Biochemist: A phenylalanine sits in a loop at the binding site of our target, an OB-fold nucleic acid binding domain-containing protein from Streptacidiphilus.

The target sequence is: MSGDLATETVADLVASGRIAGEAQISGTVTSIDARRNKAENEWAIVALDDGTGVIEVLAFPKNWTAIKPHLQVGKVATLTGRLNHNSRTGRLELYATGLVPTAP

The starting design, a 68-residue minibinder, is: MFSSIEARRNERILRILVALERRGAITSSRLMDLYDEMARAVARRHGRNSPAVREFQDAFVDLMNEGD

Structural biologist: Every complex here is a computed model, and every binding outcome a prediction rather than a measurement.

Biochemist: Binder Arg54 lies in helix 3 against target Ser87 and Arg88. Is Arg54 to Gln predicted to weaken binding?

Structural biologist: No, better binding is predicted, and the edit is kept. Glutamine touches the same residues, so the gain may come from removing a positive charge beside target Arg88.

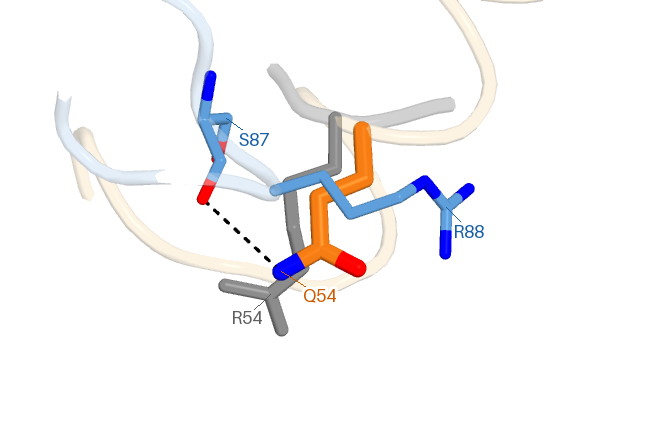
Arg54 to Gln near target Ser87 and Arg88, with the old side chain gray, the new one orange and target residues blue. The close-ups each come from a single predicted structure, whose polar contacts are dashed; a bond that most other predictions lack is treated as absent in the text.

Biochemist: Binder Glu21 in helix 1 pairs with target Lys62. In helix 3, binder Phe60, Val61 and Asn65 surround the target's own Phe60, also reaching its Tyr95, Trp43 and Asn37. Is combining Glu21 to Gln, Phe60 to Gln, Val61 to Trp and Asn65 to Trp favourable?

Structural biologist: No, it is predicted to be very unfavourable, with no reliable placement of the binder. Losing a ring while adding bulky tryptophans may spoil the aromatic patch, but no edit can be singled out.

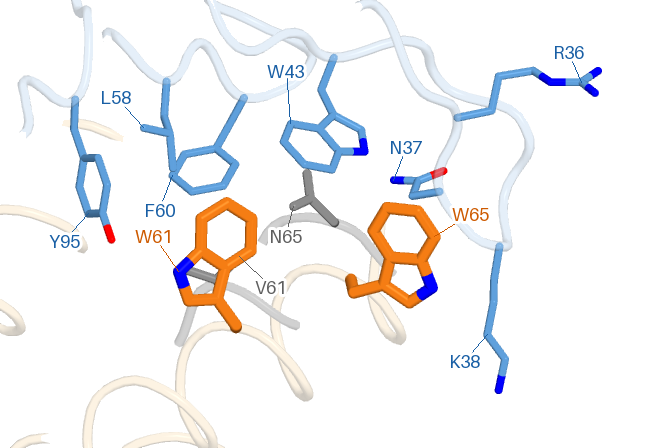
Asn65 to Trp and Val61 to Trp near target Asn37, Trp43, Phe60 and Tyr95.

Biochemist: Binder Gln57 in helix 3 hydrogen-bonds to the backbone of target His85 and Ser87. Say whether Gln57 to Tyr hurts or helps.

Structural biologist: It hurts predicted binding, and the docking becomes uncertain. Glutamine's amide can both donate and accept hydrogen bonds, in a geometry that a large ring probably cannot reproduce.

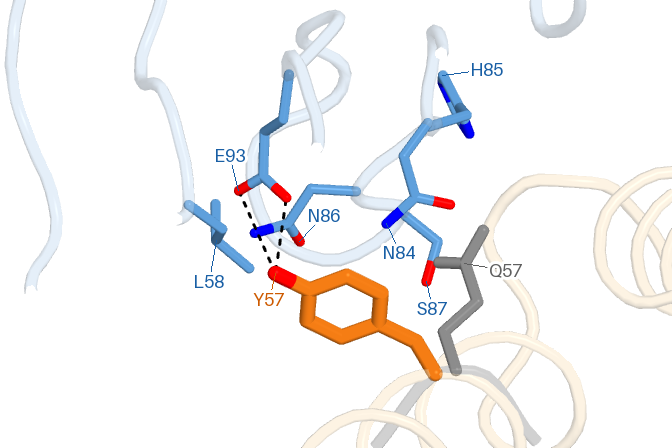
Gln57 to Tyr near target Asn84, His85 and Ser87.

Biochemist: Gly67, in the binder's tail, grazes target Asn37, Ala39 and Asn41. Is modelled binding diminished in the Gly67 to Ser mutant?

Structural biologist: No, predicted binding is about the same, and glycine stays. Serine rests on target Ala39 and hydrogen-bonds to Asn41, but such a bond may merely replace one to water.

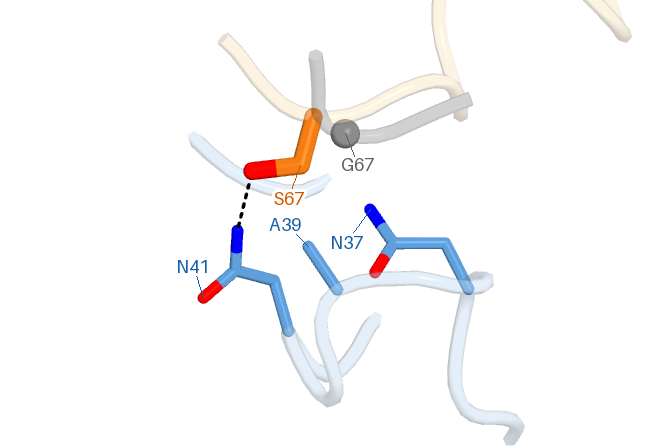
Gly67 to Ser near target Asn37, Ala39 and Asn41.

Biochemist: Binder Glu21 has that salt bridge to target Lys62. Is the design predicted to bind better with Glu21 to Asp?

Structural biologist: No, about the same in the models, so glutamate remains. Aspartate keeps the bridge, suggesting that the flexible lysine accommodates a shorter partner.

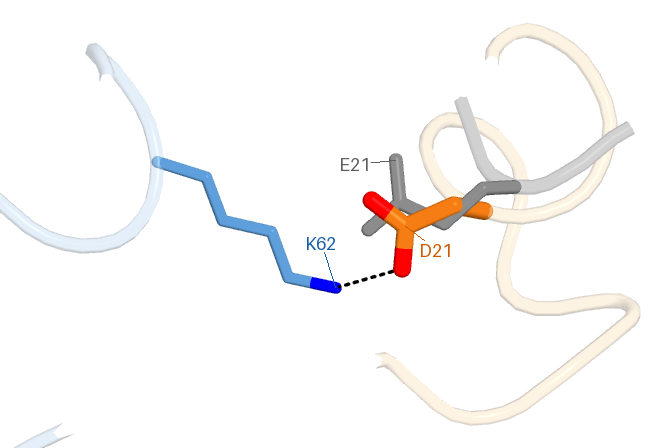
Glu21 to Asp near target Lys62.

Biochemist: In binder helix 2, Tyr35 hydrogen-bonds to target Asn84 and leans on Tyr95, while binder Arg40 brushes target Ala20. Binder Gln57 holds the target backbone, and the tail's Glu66 skims target Asn37, Lys38 and Ala39. Predict how affinity shifts with Tyr35 to Met, Arg40 to Phe, Gln57 to His and Glu66 to Ala.

Structural biologist: Downward; predicted affinity drops. The complex is too uncertain to read new contacts from. Replacing the hydrogen-bonding groups of binder Tyr35 and Gln57 is a plausible cause, though neither is isolated here.

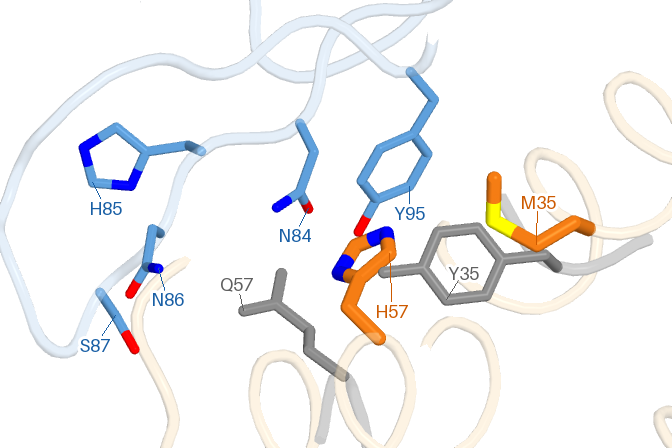
Gln57 to His and Tyr35 to Met near target Asn84, His85, Ser87 and Tyr95.

Biochemist: Now Tyr35 to Met and Arg40 to Phe come with Phe60 to Met and Gly67 to Tyr. Binder Phe60 sits against target Phe60 and Tyr95, and binder Gly67 lies by target Ala39. Is this mutant expected to bind less well than the best design so far?

Structural biologist: Yes, predicted binding is weaker, without a trustworthy bound arrangement. Flexible methionines may be poor substitutes for the rings around target Tyr95, although the other edits could contribute.

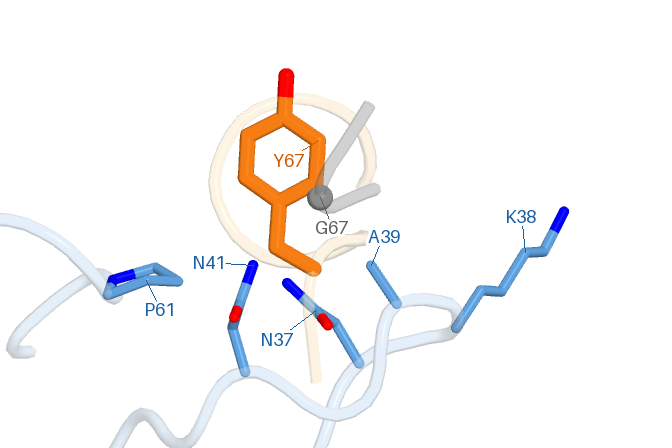
Gly67 to Tyr, with the mutant laid onto the earlier design's pose, near target Asn37, Ala39 and Asn41.

Biochemist: The binder's terminal Asp68 has no consistent target partner. Is Asp68 to Gly favourable?

Structural biologist: It is predicted to be neutral and is not adopted. Glycine only brushes target Ala39 and Asn41, so this position probably contributes little.

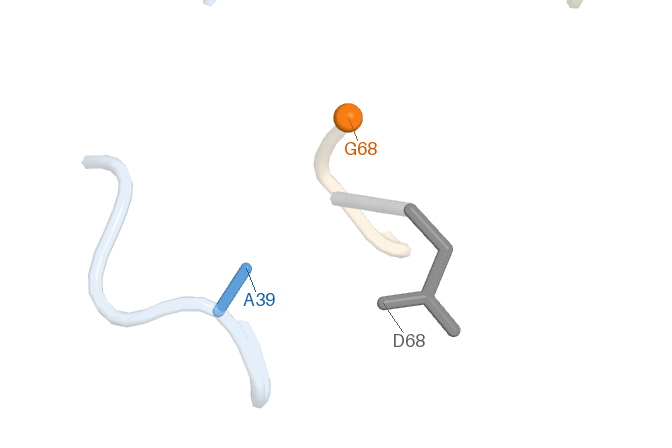
Asp68 to Gly near target Ala39.

Biochemist: Binder Met64 in helix 3 rests on target Phe60. Does Met64 to Asp help or hurt?

Structural biologist: It hurts predicted binding greatly, and the models settle on no dependable complex. A short, charged side chain probably cannot cover the ring as methionine does, and is costly to strip of water.

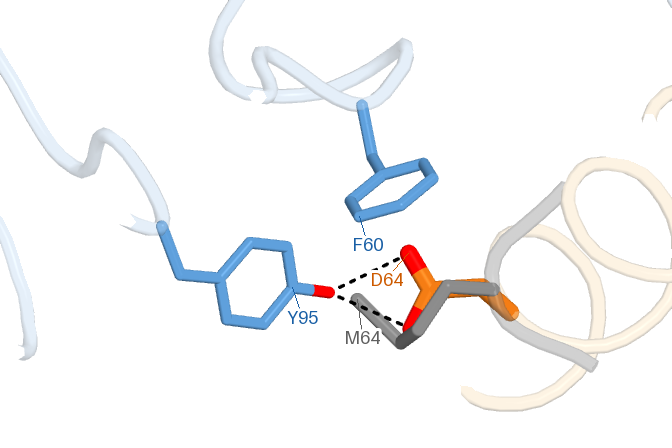
Met64 to Asp near target Phe60 and Tyr95.

Biochemist: Binder Arg40 makes only glancing contact with target Ala20. Is computed binding diminished with Arg40 to Val?

Structural biologist: No, predicted binding is greatly enhanced, making this the best design so far. Valine nestles against target Ile19. Hydrogen bonds also appear from the binder's Ser29 backbone to target Arg82, and from binder Asp36 and Arg48 to the backbone of target Gly21 and Gly17, respectively. A compact nonpolar group may let helix 2 seat more closely. Phenylalanine here came only with other edits, so its own effect is unknown.

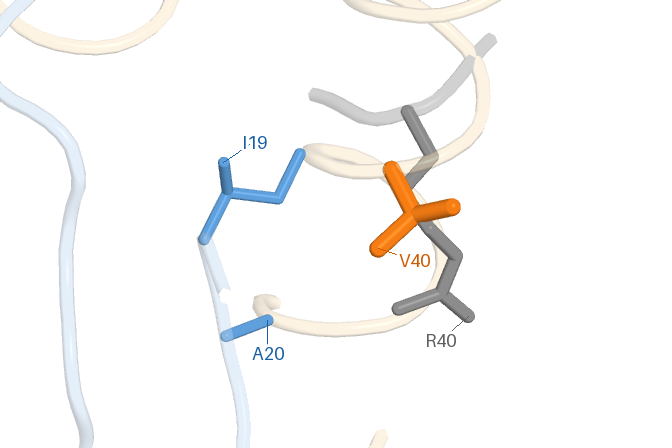
Arg40 to Val near target Ile19 and Ala20.

Biochemist: In binder helix 3, Val53 touches target Ser87, and Asp58 forms a salt bridge with target Arg88. Is modelled binding better with Val53 to Leu and Asp58 to Glu?

Structural biologist: Yes, it is predicted to be better, and both carry forward. Each keeps its partner, while binder Arg48 gains hydrogen bonds to target His85 and binder Gln54 leaves target Ser87. The longer side chains may adjust the fit along this target loop, though the credit cannot be divided.

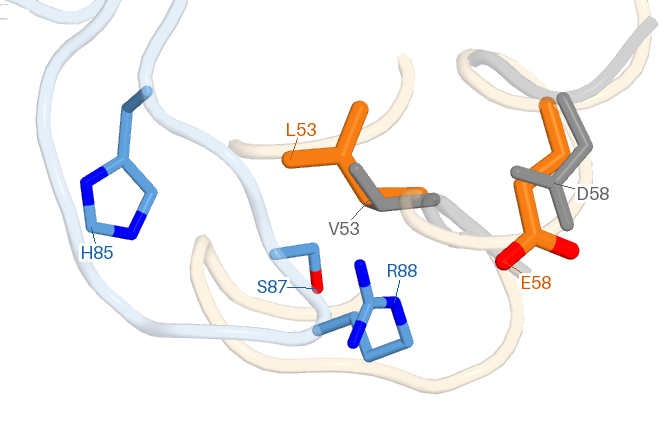
Val53 to Leu and Asp58 to Glu near target His85, Ser87 and Arg88.

Biochemist: Binder Met32 in helix 2 lies against target Arg82 and Tyr95, its backbone hydrogen-bonded to that arginine. Binder Tyr35 engages target Asn84 and Tyr95. Which way does computed affinity move with Met32 to Ile and Tyr35 to Lys?

Structural biologist: Sharply downward, by prediction. Both replacements still touch target Tyr95, but their hydrogen bonds are gone. Target Arg82 also loses its bonds to binder Ser29 and Asp36, and target Lys62 its bond to binder Ser28. A branched residue and a new positive charge may together unseat helix 2.

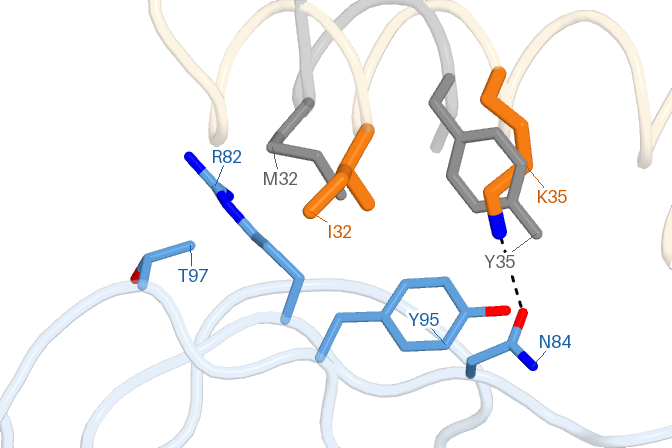
Met32 to Ile and Tyr35 to Lys near target Arg82, Asn84 and Tyr95.

Biochemist: Binder Asp33 and Glu58 pair with target Arg82 and Arg88, respectively, and binder loop residue Asn49 hydrogen-bonds to target His85 and Ser87. Is binding expected to weaken with Asp33 to Lys, Tyr35 to Arg, Asn49 to Ile and Glu58 to Tyr?

Structural biologist: Yes, it is predicted to weaken. Binder Arg35 keeps the tyrosine's partners, but Ile49 loses the hydrogen bonds. Binder Lys33 merely touches target Arg82, and binder Tyr58 hydrogen-bonds to target Arg88. Giving up salt bridges while adding positive charge near arginines probably outweighs the contacts gained elsewhere.

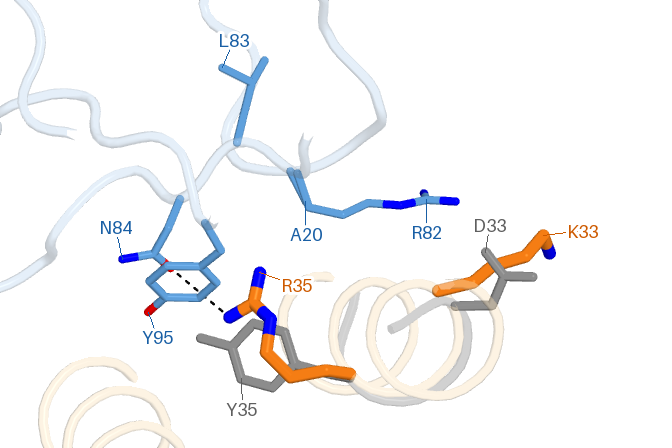
Tyr35 to Arg and Asp33 to Lys near target Arg82, Asn84 and Tyr95.

Biochemist: Binder Glu21 still pairs with target Lys62. Is Glu21 to Tyr a favourable edit?

Structural biologist: Neither favourable nor harmful in the predictions, so glutamate stays. Tyrosine lies along the lysine with a backbone hydrogen bond, while binder Ser28 loses its bond there. The salt bridge appears replaceable.

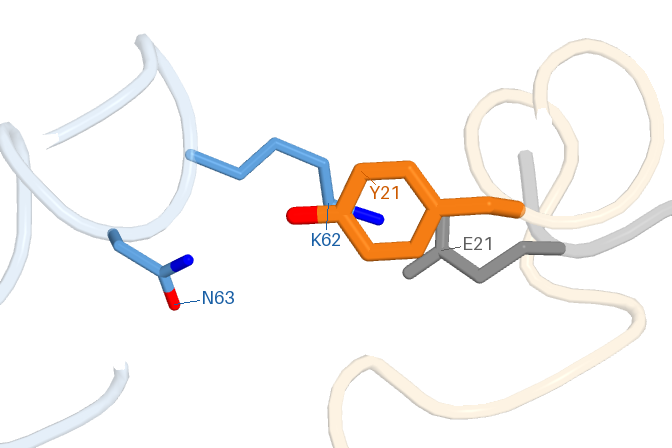
Glu21 to Tyr near target Lys62 and Asn63.

Biochemist: In helix 2, binder Ser29, Met32 and Asp36 all engage target Arg82, with the aspartate also touching target Ala20. Binder Val42 has no regular target contact. Say whether Ser29 to Ala, Met32 to Phe, Asp36 to Gly and Val42 to Ile together hurt or help.

Structural biologist: They help predicted binding, and all are kept. Binder Phe32 spans target Phe60, Arg82, Tyr95 and Thr97, and binder Ser28 switches its hydrogen bond to target Asn63. Binder Ala29 and Gly36 hardly reach the target, and Ile42 stays clear. Broader aromatic packing may outweigh the lost Asp36 salt bridge, but no mutant isolates it.

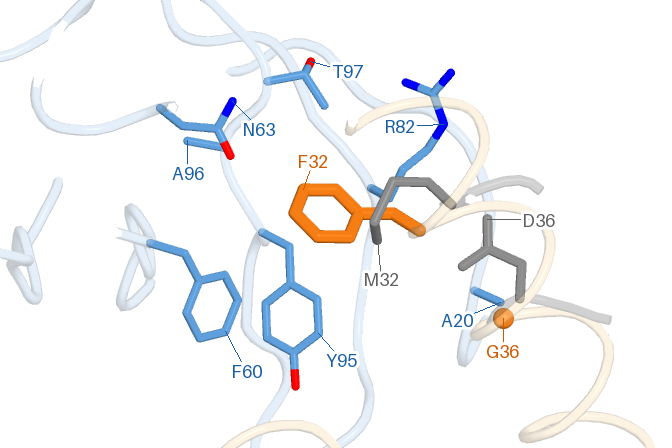
Met32 to Phe and Asp36 to Gly near target Ala20, Phe60, Arg82, Tyr95 and Thr97.

Biochemist: Binder Ala39 in helix 2 just reaches target Ile19. Is predicted binding diminished with Ala39 to Gly?

Structural biologist: No, computed binding is comparable, and alanine is retained. Glycine makes the same faint contact, though binder Glu21 packs less against target Lys62. The methyl group seems to add little.

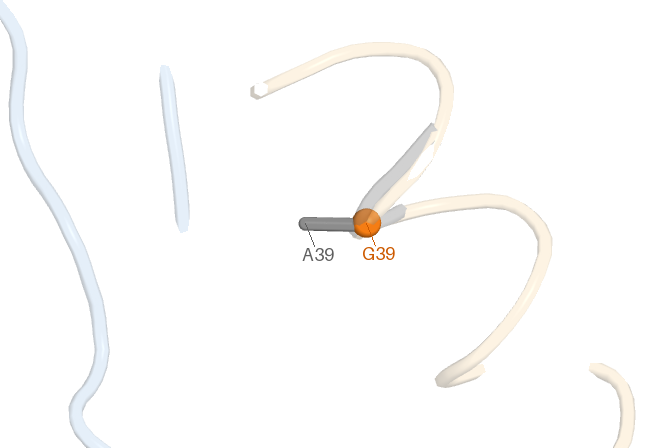
Ala39 to Gly, with no target residue close enough to be drawn.

Biochemist: Which design is best overall?

Structural biologist: The one combining Arg54 to Gln, Arg40 to Val, Val53 to Leu, Asp58 to Glu, Ser29 to Ala, Met32 to Phe, Asp36 to Gly and Val42 to Ile. It is predicted to bind far better than the start, with a confidently modelled interface.

Its sequence is: MFSSIEARRNERILRILVALERRGAITSARLFDLYGEMAVAIARRHGRNSPALQEFQEAFVDLMNEGD

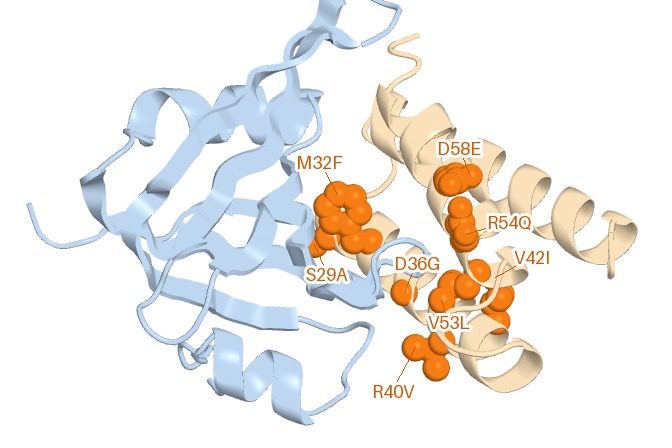
The final complex, with the target pale blue, the binder pale orange and side chains that differ from the start as orange spheres.

Biochemist: What does this target want from a binder?

Structural biologist: The predictions favour aromatic and nonpolar cover over target Phe60 and Tyr95, supplied by binder Phe32, Tyr35, Phe60, Val61 and Met64. Beside that patch, they favour hydrogen bonds from binder Tyr35 and Gln57 to target Asn84 and the backbone beyond it, and acids at binder 33 and 58 facing target Arg82 and Arg88. The clearest single gains come from replacing binder arginines, with a compact hydrophobic residue at 40 against target Ile19 and neutral glutamine at 54.

Binder positions 21, 39, 67 and 68 tolerate the single edits tried, without benefit. The predictions argue against an acid at binder 64 or a bulky ring at 57 and, less certainly because those edits come in groups, against removing the rings at 35 and 60 or adding positive charge near target Arg82.